The target is Adaptor protein ClpS core domain-containing protein, from Lentisphaerae bacterium RIFOXYA12_FULL_48_11.

Target sequence: MATISNNPAITVDISSAVKPEDMYQVILWNDDHNEAFFVVRCLMQVFNHDSPLAIKIMLEANNNGKAIAEVEGAESAKLHGEQMQSFGLTVTVEKI

Starting nanobody, numbered sequentially along the chain: QVQLVESGGGSVQAGGSLRLSCAASGYILSILRIAWFRQAPGKGDERVAVIDRYTDDTNYADSVKGRFTISQDNAKNTVYLQMNSLKPEDTALYYCASQGVDGEPDDYGNWGQGTQVTVSS

Backbone model:
């Protein structure tokens, strides 16, 4: 490891830090056409959620009409939204 | 609220078989796992089999592997324990319990009343 010199002229400017990427919500909408078990498995497969989280998302959609399945960047949200739609689930992708 | 009701217990000779049932009712969508426990005289509770409701993953205690099988019928909201090659040491009160999605790992917050299994030599 290189020795760091004690030079007070070295500064770190964090005011020009990386700007946040635009973030999108993948929203799962309740529909009465799909079984809860199938919805949970889709959430696990598409978003790599564990069972407890996938169940909570499914329950929120079932009880409240919709739930946020994931928040991610534009390309990932589009890909995952399309995957969920291909399984027959009602999903929208919305910018925050 | 989840309610669990066991059935299928009884007396059987060593080498015999029994099938236990655990019927769930109430807020069943929140159930993550159902497990069968047993309490034998002079011993603490033993978790003998577990099934994950949504993935069908199963796990067994070493004492019952190869002899007991846990399964479920989601249309009937019922979990089964098929017990084969029963031994006198399997004599116990058998009960099922559920772990909710909001519970701590390995925390079973709802319990049935239990069903007695007696295996005679």
């Amino acid at each position: 490891m290189a020795t760091i010199s004690n030079n007070p002229a070295i500064t770190v400017d964090i005011s020009s830090a990386v700007k946040p990427e635009d973030m999108y919500q993948v929203i799962l909408w309740n529909d009465d056409h799909n079984e809860a078990f199938f919805v949970v498995r889709c959430l696990m497969q598409v978003f790599n959620h564990d069972s407890p989280l996938a169940i909570k998302i499914m329950l929120e959609a079932n009880n409240n009409g919709k739930a946020i399945a994931e928040v991610e960047g534009a390309e990932s949200a589009k890909l995952h939204g399309e995957q969920m739609q291909s399984f027959g689930l009602t999903v929208t992708v919305e910018k925050i | 609220q989840v309610q669990l009701v066991e059935s299928g217990g009884g007396s059987v000779q060593a080498g015999g078989s029994l099938r236990l049932s655990c019927a769930a009712s109430g807020y069943i969508l929140s159930i993550l796992r159902i497990a069968w426990f047993r309490q034998a005289p002079g011993k603490g509770d033993e978790r003998v089999a577990v099934i994950d409701r949504y993935t069908d993953d199963t796990n067994y205690a070493d004492s019952v592997k190869g002899r007991f099988t846990i399964s479920q019928d989601n249309a009937k909201n019922t979990v089964y324990l098929q017990m084969n090659s029963l031994k006198p040491e399997d004599t116990a009160l058998y009960y099922c319990a559920s772990q909710g999605v909001d519970g701590e790992p390995d925390d079973y917050g709802n319990w049935g009343q239990g069903t007695q299994v007696t295996v005679s030599s």

All structures here are predicted, and every binding outcome is computed from them rather than measured.

## Variant 1

The binder takes Y to W at position 27, S to M at 30, R to Y at 53 and T to L at 55. Its Y27 hydrogen-bonds to target N63, while S30 grazes target L59, R53 lies against target F37 and T55 against target M44. Would these substitutions make binding worse or better?

Worse, by prediction, with no reliable placement on the target. W cannot reproduce the Y hydroxyl, and the added bulk may crowd the interface.

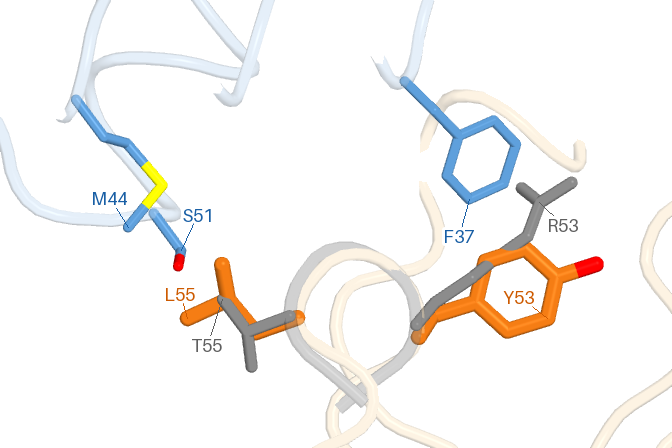
Binder T to L at 55 and R to Y at 53, overlaid on the earlier pose near target F37, M44 and S51, with old side chains gray, new ones orange and target residues blue. Here and below, any dashes link polar atoms that lie close in one sampled model; the description keeps to bonds found in a majority of the models.

## Variant 2

Binder V101, in CDR3, contacts target P52, I55 and K56, and binder D102 forms a salt bridge with that K56. Does complementarity improve with S to D at position 30, R to E at 53, V to D at 101 and D to S at 102?

No, predicted binding worsens and the pose becomes uncertain. Placing a charge against nonpolar surface while removing the salt bridge is probably costly.

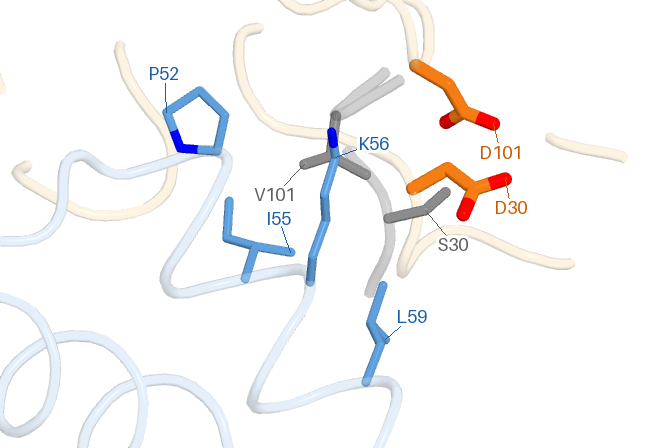
Binder V to D at 101 and S to D at 30, overlaid on the earlier pose near target P52, I55, K56 and L59.

## Variant 3

Neither binder I34 in CDR1 nor G109 in CDR3 touches the target consistently. Is I to M at position 34 with G to T at 109 a downgrade?

No, a predicted upgrade, and it becomes the working design. Neither new residue makes steady contact, and binder Y27, R53 and T55 actually lose interactions. The contacts do not explain the gain, though an effect on loop shape is possible.

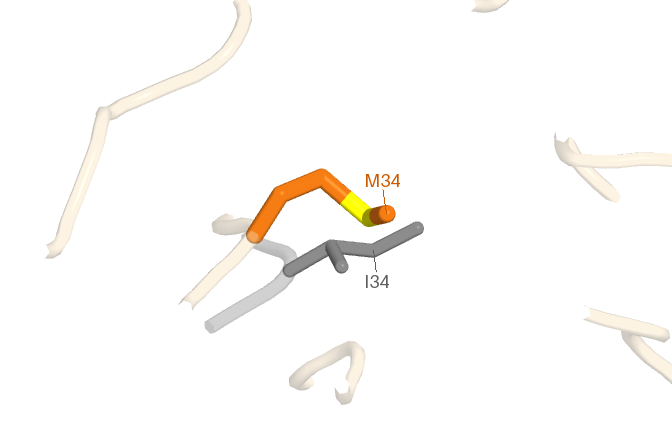
Binder I to M at 34, with no target residue near enough to draw.

## Variant 4

In CDR1, Y27 now only brushes target L59 and N63, L29 rests on target A36, M58 and L59, and L32 on target S51 and P52. How would the binder fare with Y to R at position 27, L to V at 29 and L to R at 32?

Likely far worse than the working design, with no dependable pose. Two new charges and a shorter side chain plausibly spoil the loop's nonpolar packing.

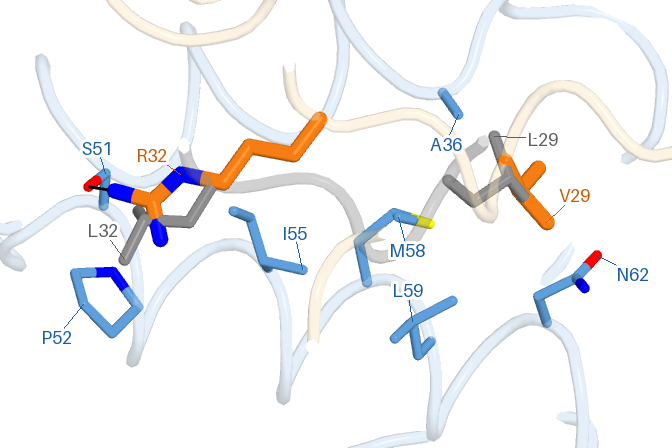
Binder L to V at 29 and L to R at 32, near target A36, P52, M58 and L59.

## Variant 5

Binder Y54, in CDR2, sits against target F37, V40 and I55, and its backbone hydrogen-bonds to target R41. Binder D52 just reaches target S51. Is it favourable to combine Y to K at position 27, D to Y at 52, Y to R at 54 and V to F at 101?

Strongly unfavourable in the model, which cannot settle on a pose. A charged side chain at 54 probably suits that hydrophobic patch poorly, and the two new rings may lack room.

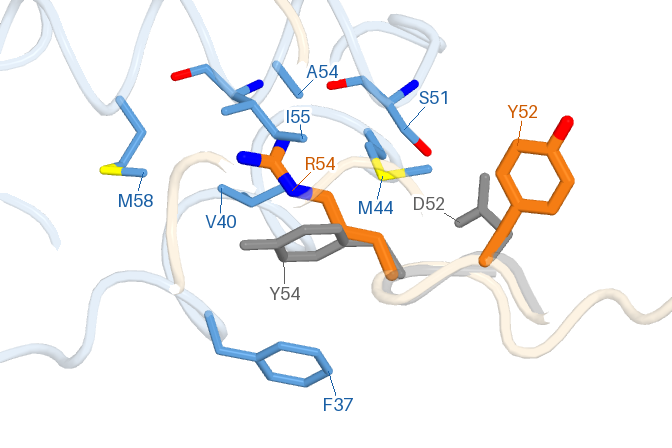
Binder Y to R at 54 and D to Y at 52, overlaid on the earlier pose near target F37, V40, S51 and I55.

## Variant 6

Binder L32 covers target S51 and P52, while binder I28 and G103 have no steady partners. If I to V at position 28, L to K at 32 and G to D at 103 were the only differences, would binding stay the same?

No, it is predicted to decrease, and the placement is doubtful. K32 is the natural suspect, since the target's proline ring offers a charge nothing to pair with.

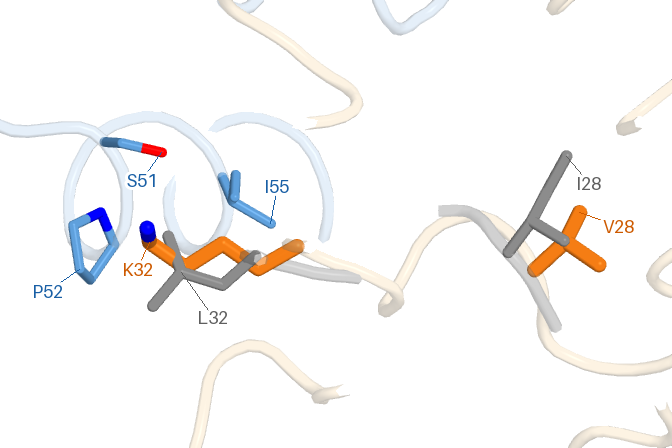
Binder L to K at 32 and I to V at 28, with target S51, P52 and I55.

## Variant 7

Binder D52 and T55 lightly touch target S51, T55 also grazes target M44, and Y54 lies on the hydrophobic patch. Would D to T at position 52, Y to Q at 54 and T to R at 55 help or hurt?

They are expected to hurt badly, and no trustworthy pose emerges. Q probably cannot replace the broad face that the ring presents to target F37 and V40.

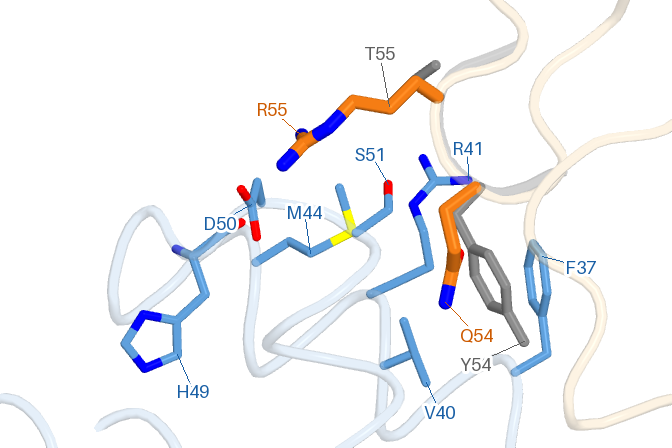
Binder Y to Q at 54 and T to R at 55, overlaid on the earlier pose near target F37, V40, M44 and S51.

## Variant 8

Binder L29 nestles against target A36, M58 and L59, while binder Y27 and T55 make only glancing contacts. Does the fit improve with Y to F at position 27, L to F at 29 and T to M at 55?

No, predicted binding falls sharply and the pose is unresolved. Hydrophobicity alone is apparently insufficient: F29 and M55 may be too large, and F27 has no hydroxyl to offer.

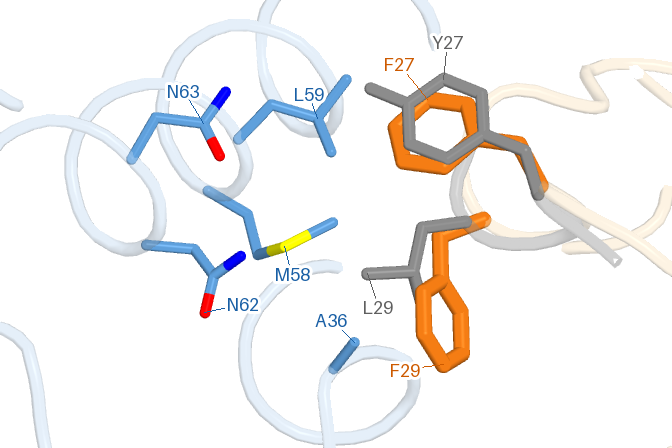
Binder L to F at 29 and Y to F at 27, near target A36, M58, L59 and N63.

## Variant 9

Binder D52 skims target S51 and R53 skims target F37, beside the well-seated Y54. Should D to L at position 52, R to Q at 53 and Y to F at 54 count as a downgrade?

Yes, a large predicted one, without a credible pose. The ring at 54 survives, so the cost may lie in its missing hydroxyl, in a nonpolar residue facing target S51, or in losing R53.

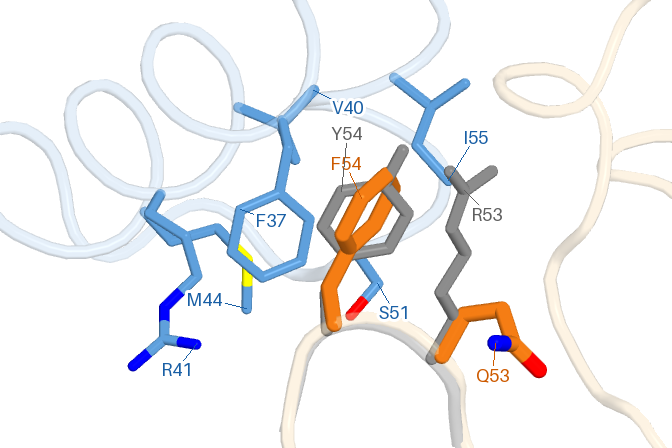
Binder Y to F at 54 and R to Q at 53, overlaid on the earlier pose near target F37, V40 and I55.

## Variant 10

Binder S30 brushes target I55 and L59, L32 meets target S51 and P52, and D52 is only loosely in touch with that S51. How would the binder fare with S to A at position 30, L to Y at 32 and D to N at 52?

Likely far better, and this becomes the working design. Binder N52 hydrogen-bonds to target S51, Y32 lies over target P52 and I55, and A30 grazes target L59. Binder Y27 regains its bond to target N63, R53 returns to target F37 and Y54 reaches target A36, although L29 loses its packing. The loops seem to reseat, perhaps helped by a neutral amide beside the hydrophobic patch, but no single substitution can be credited.

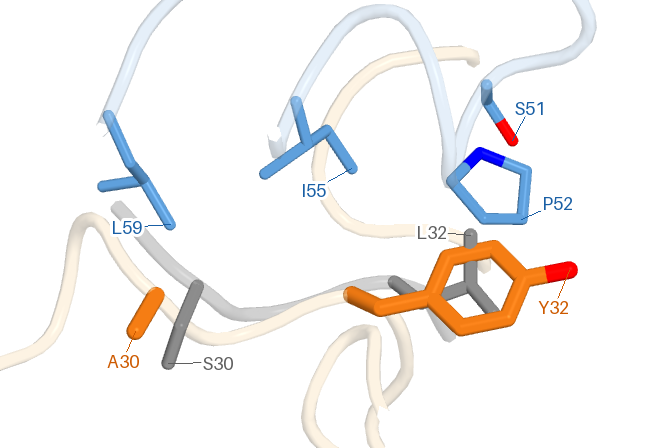
Binder L to Y at 32 and S to A at 30, near target S51, P52, I55 and L59.

## Variant 11

Binder Y32 covers target P52 and I55, whereas binder R33 and G103 lack steady contacts. Are Y to I at position 32, R to Y at 33 and G to N at 103 favourable or unfavourable?

Neither; the prediction looks neutral, so the working design stays. Binder I32 contacts target S51, P52 and I55, and the other two remain uninvolved. A branched aliphatic side chain seems able to stand in for the ring.

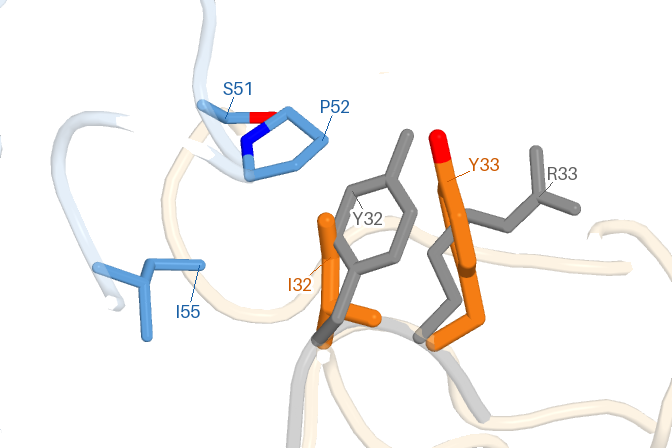
Binder Y to I at 32 and R to Y at 33, with target S51, P52 and I55.

## Variant 12

Binder Y32 rests on target P52 and I55, N52 bonds to target S51, and E104 has no regular partner. With only Y to F at position 32, N to D at 52 and E to D at 104, would binding remain the same?

No, it is computed to decrease. Binder D52 keeps the hydrogen bond, but F32 contacts target S51 and P52 without I55. The links from binder Y27 to target N63, R53 to F37 and Y54 to A36 disappear, suggesting a subtle shift in seating.

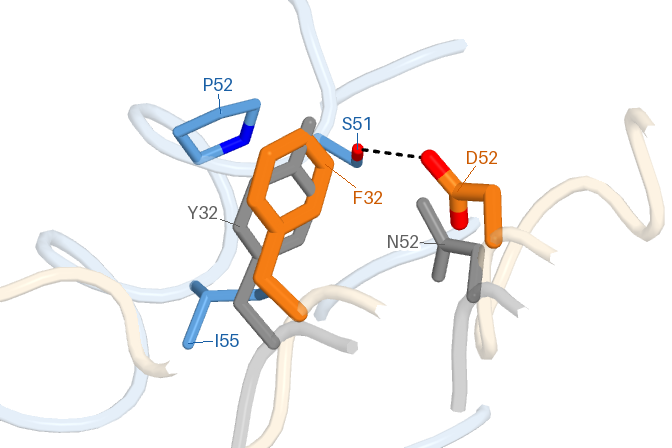
Binder Y to F at 32 and N to D at 52, near target S51, P52 and I55.

## Variant 13

Binder Y54 now spans target A36, F37, V40, I55 and M58, T55 leans on target M44, and A30 grazes target L59. Would A to N at position 30, Y to D at 32, Y to I at 54 and T to S at 55 make binding worse or better?

Much worse, as modelled, with no reliable pose. Removing both rings probably strips away much of the packing and leaves a charge facing target P52.

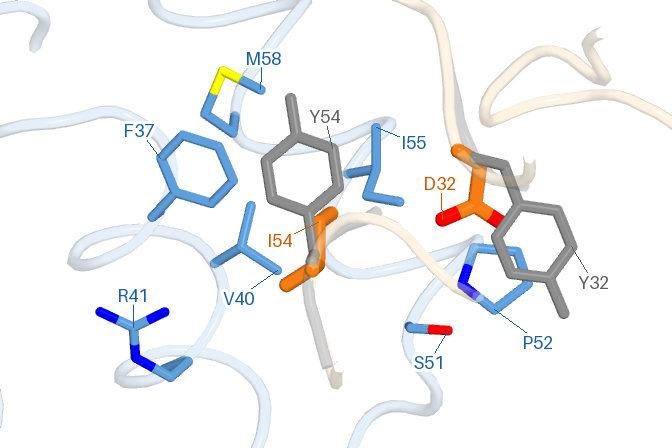
Binder Y to I at 54 and Y to D at 32, overlaid on the earlier pose near target F37, V40, P52 and I55.

## Variant 14

Binder Y32 lies on target P52 and I55, and R53 on target F37. Does Y to Q at position 32 with R to Y at 53 improve complementarity?

No, predicted binding worsens greatly and the placement is uncertain. Q offers less nonpolar surface, and a rigid ring may not follow target F37 as flexible R does.

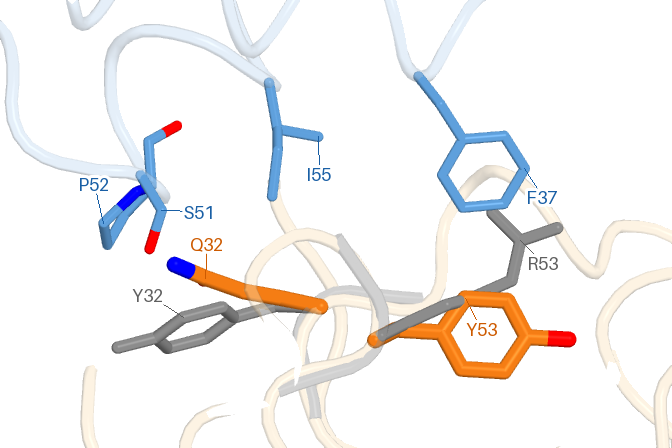
Binder Y to Q at 32 and R to Y at 53, overlaid on the earlier pose near target F37, P52 and I55.

## Variant 15

Binder Y32, R53 and Y54 together cover the target's surface from P52 to F37. Is Y to K at position 32, R to I at 53 and Y to F at 54 a downgrade?

Yes, a steep one in the prediction, and no convincing pose forms. K32 and F54 each appeared in an earlier weaker variant, so either could be responsible, as could I53.

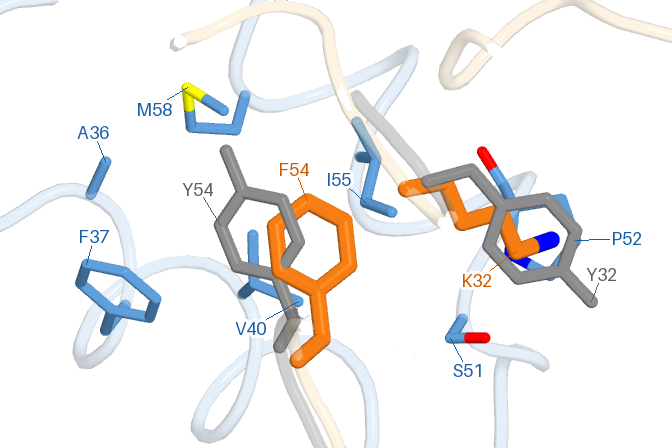
Binder Y to F at 54 and Y to K at 32, overlaid on the earlier pose near target F37, V40, P52 and I55.

## Variant 16

Binder A30 grazes target L59, Y32 covers target P52 and I55, N52 bonds to target S51, and M34 has no steady contact. How would A to D at position 30, Y to Q at 32, M to I at 34 and N to D at 52 fare?

Likely far worse. Binder Q32 hydrogen-bonds to target S51 and keeps I55 but leaves P52. Binder D52 and D30 only brush target S51 and L59 respectively, and I34 stays uninvolved. The new bond apparently cannot offset lost packing and two acids near nonpolar surface.

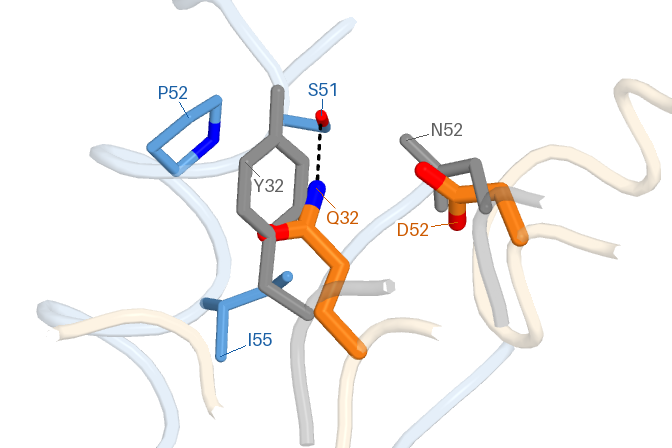
Binder Y to Q at 32 and N to D at 52, near target S51, P52 and I55.

## Variant 17

Binder R53 flanks target F37, and Y54 occupies the adjoining hydrophobic patch. Is R to S at position 53 with Y to E at 54 favourable or unfavourable?

Highly unfavourable by prediction, with the pose left in doubt. S is probably too short to reach target F37, and burying E in the patch would mean stripping water from a charge.

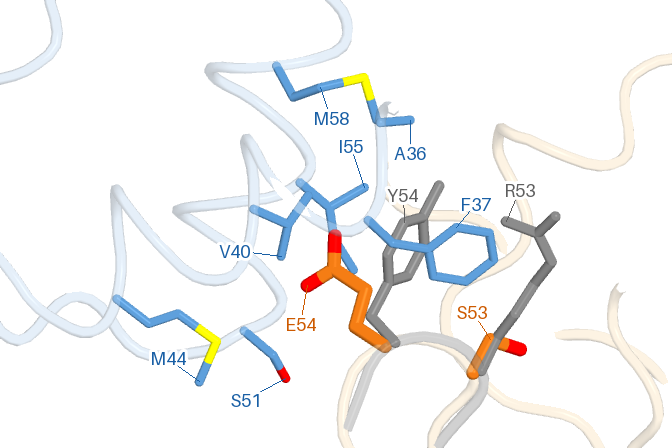
Binder Y to E at 54 and R to S at 53, overlaid on the earlier pose near target F37, V40, I55 and M58.

## Variant 18

Binder Y32 contacts target P52 and I55, while binder R33, T58 and G100 have no steady partners. With Y to I at position 32, R to Y at 33, T to I at 58 and G to D at 100, would binding remain the same?

No, it is predicted to increase, making this the working design. Binder I32 keeps both contacts, the other three make no lasting ones, and Y54 loses target A36. Variant 11 shared I32 and Y33 and was neutral, which points to I58, D100 or keeping G103. The contacts do not reveal why.

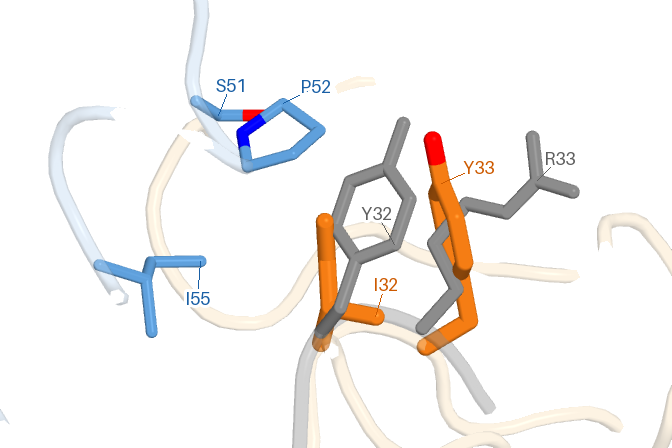
Binder Y to I at 32 and R to Y at 33, with target S51, P52 and I55.

## What the target wants

Variant 18 is the best overall, with a confidently modelled interface and far better predicted binding than the start. It carries forward A30, I32, Y33, M34, N52, I58, D100 and T109.

Its sequence: QVQLVESGGGSVQAGGSLRLSCAASGYILAIIYMAWFRQAPGKGDERVAVINRYTDDINYADSVKGRFTISQDNAKNTVYLQMNSLKPEDTALYYCASQDVDGEPDDYTNWGQGTQVTVSS

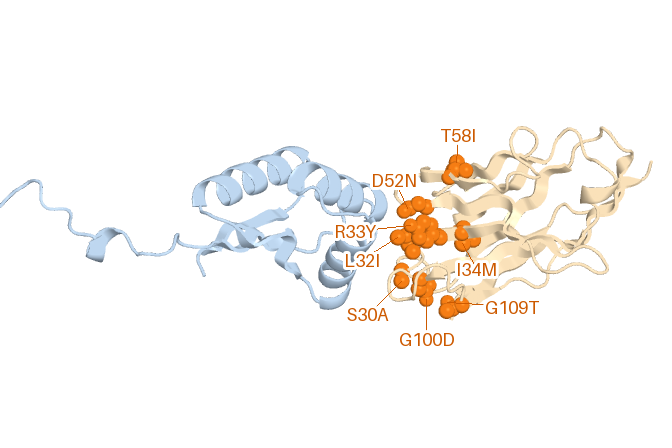
The final complex, with the target pale blue, the binder pale orange and side chains that differ from the start as orange spheres.

The predictions favor nonpolar coverage of the target's helices, edged by hydrogen bonds. Binder Y54 is central, lying against target F37, V40, I55 and M58, and every variant replacing it does much worse, even with F. Binder position 32 suits a largely hydrophobic side chain, such as I or Y, over target P52 and I55, and V101 covers those residues along with target K56. Compact T55 meets target M44. For the hydrogen bonds, the models favor binder N52 facing target S51 and Y27 facing target N63. Positions without direct contact, such as 34, 58, 100 and 109, are also worth exploring.

The predictions disfavor charges at binder positions 32, 54 and 101, Q at 32, bulky residues at 52 and 55, and replacing Y27 or R53. Because substitutions always come in groups here, each of these preferences is an inference.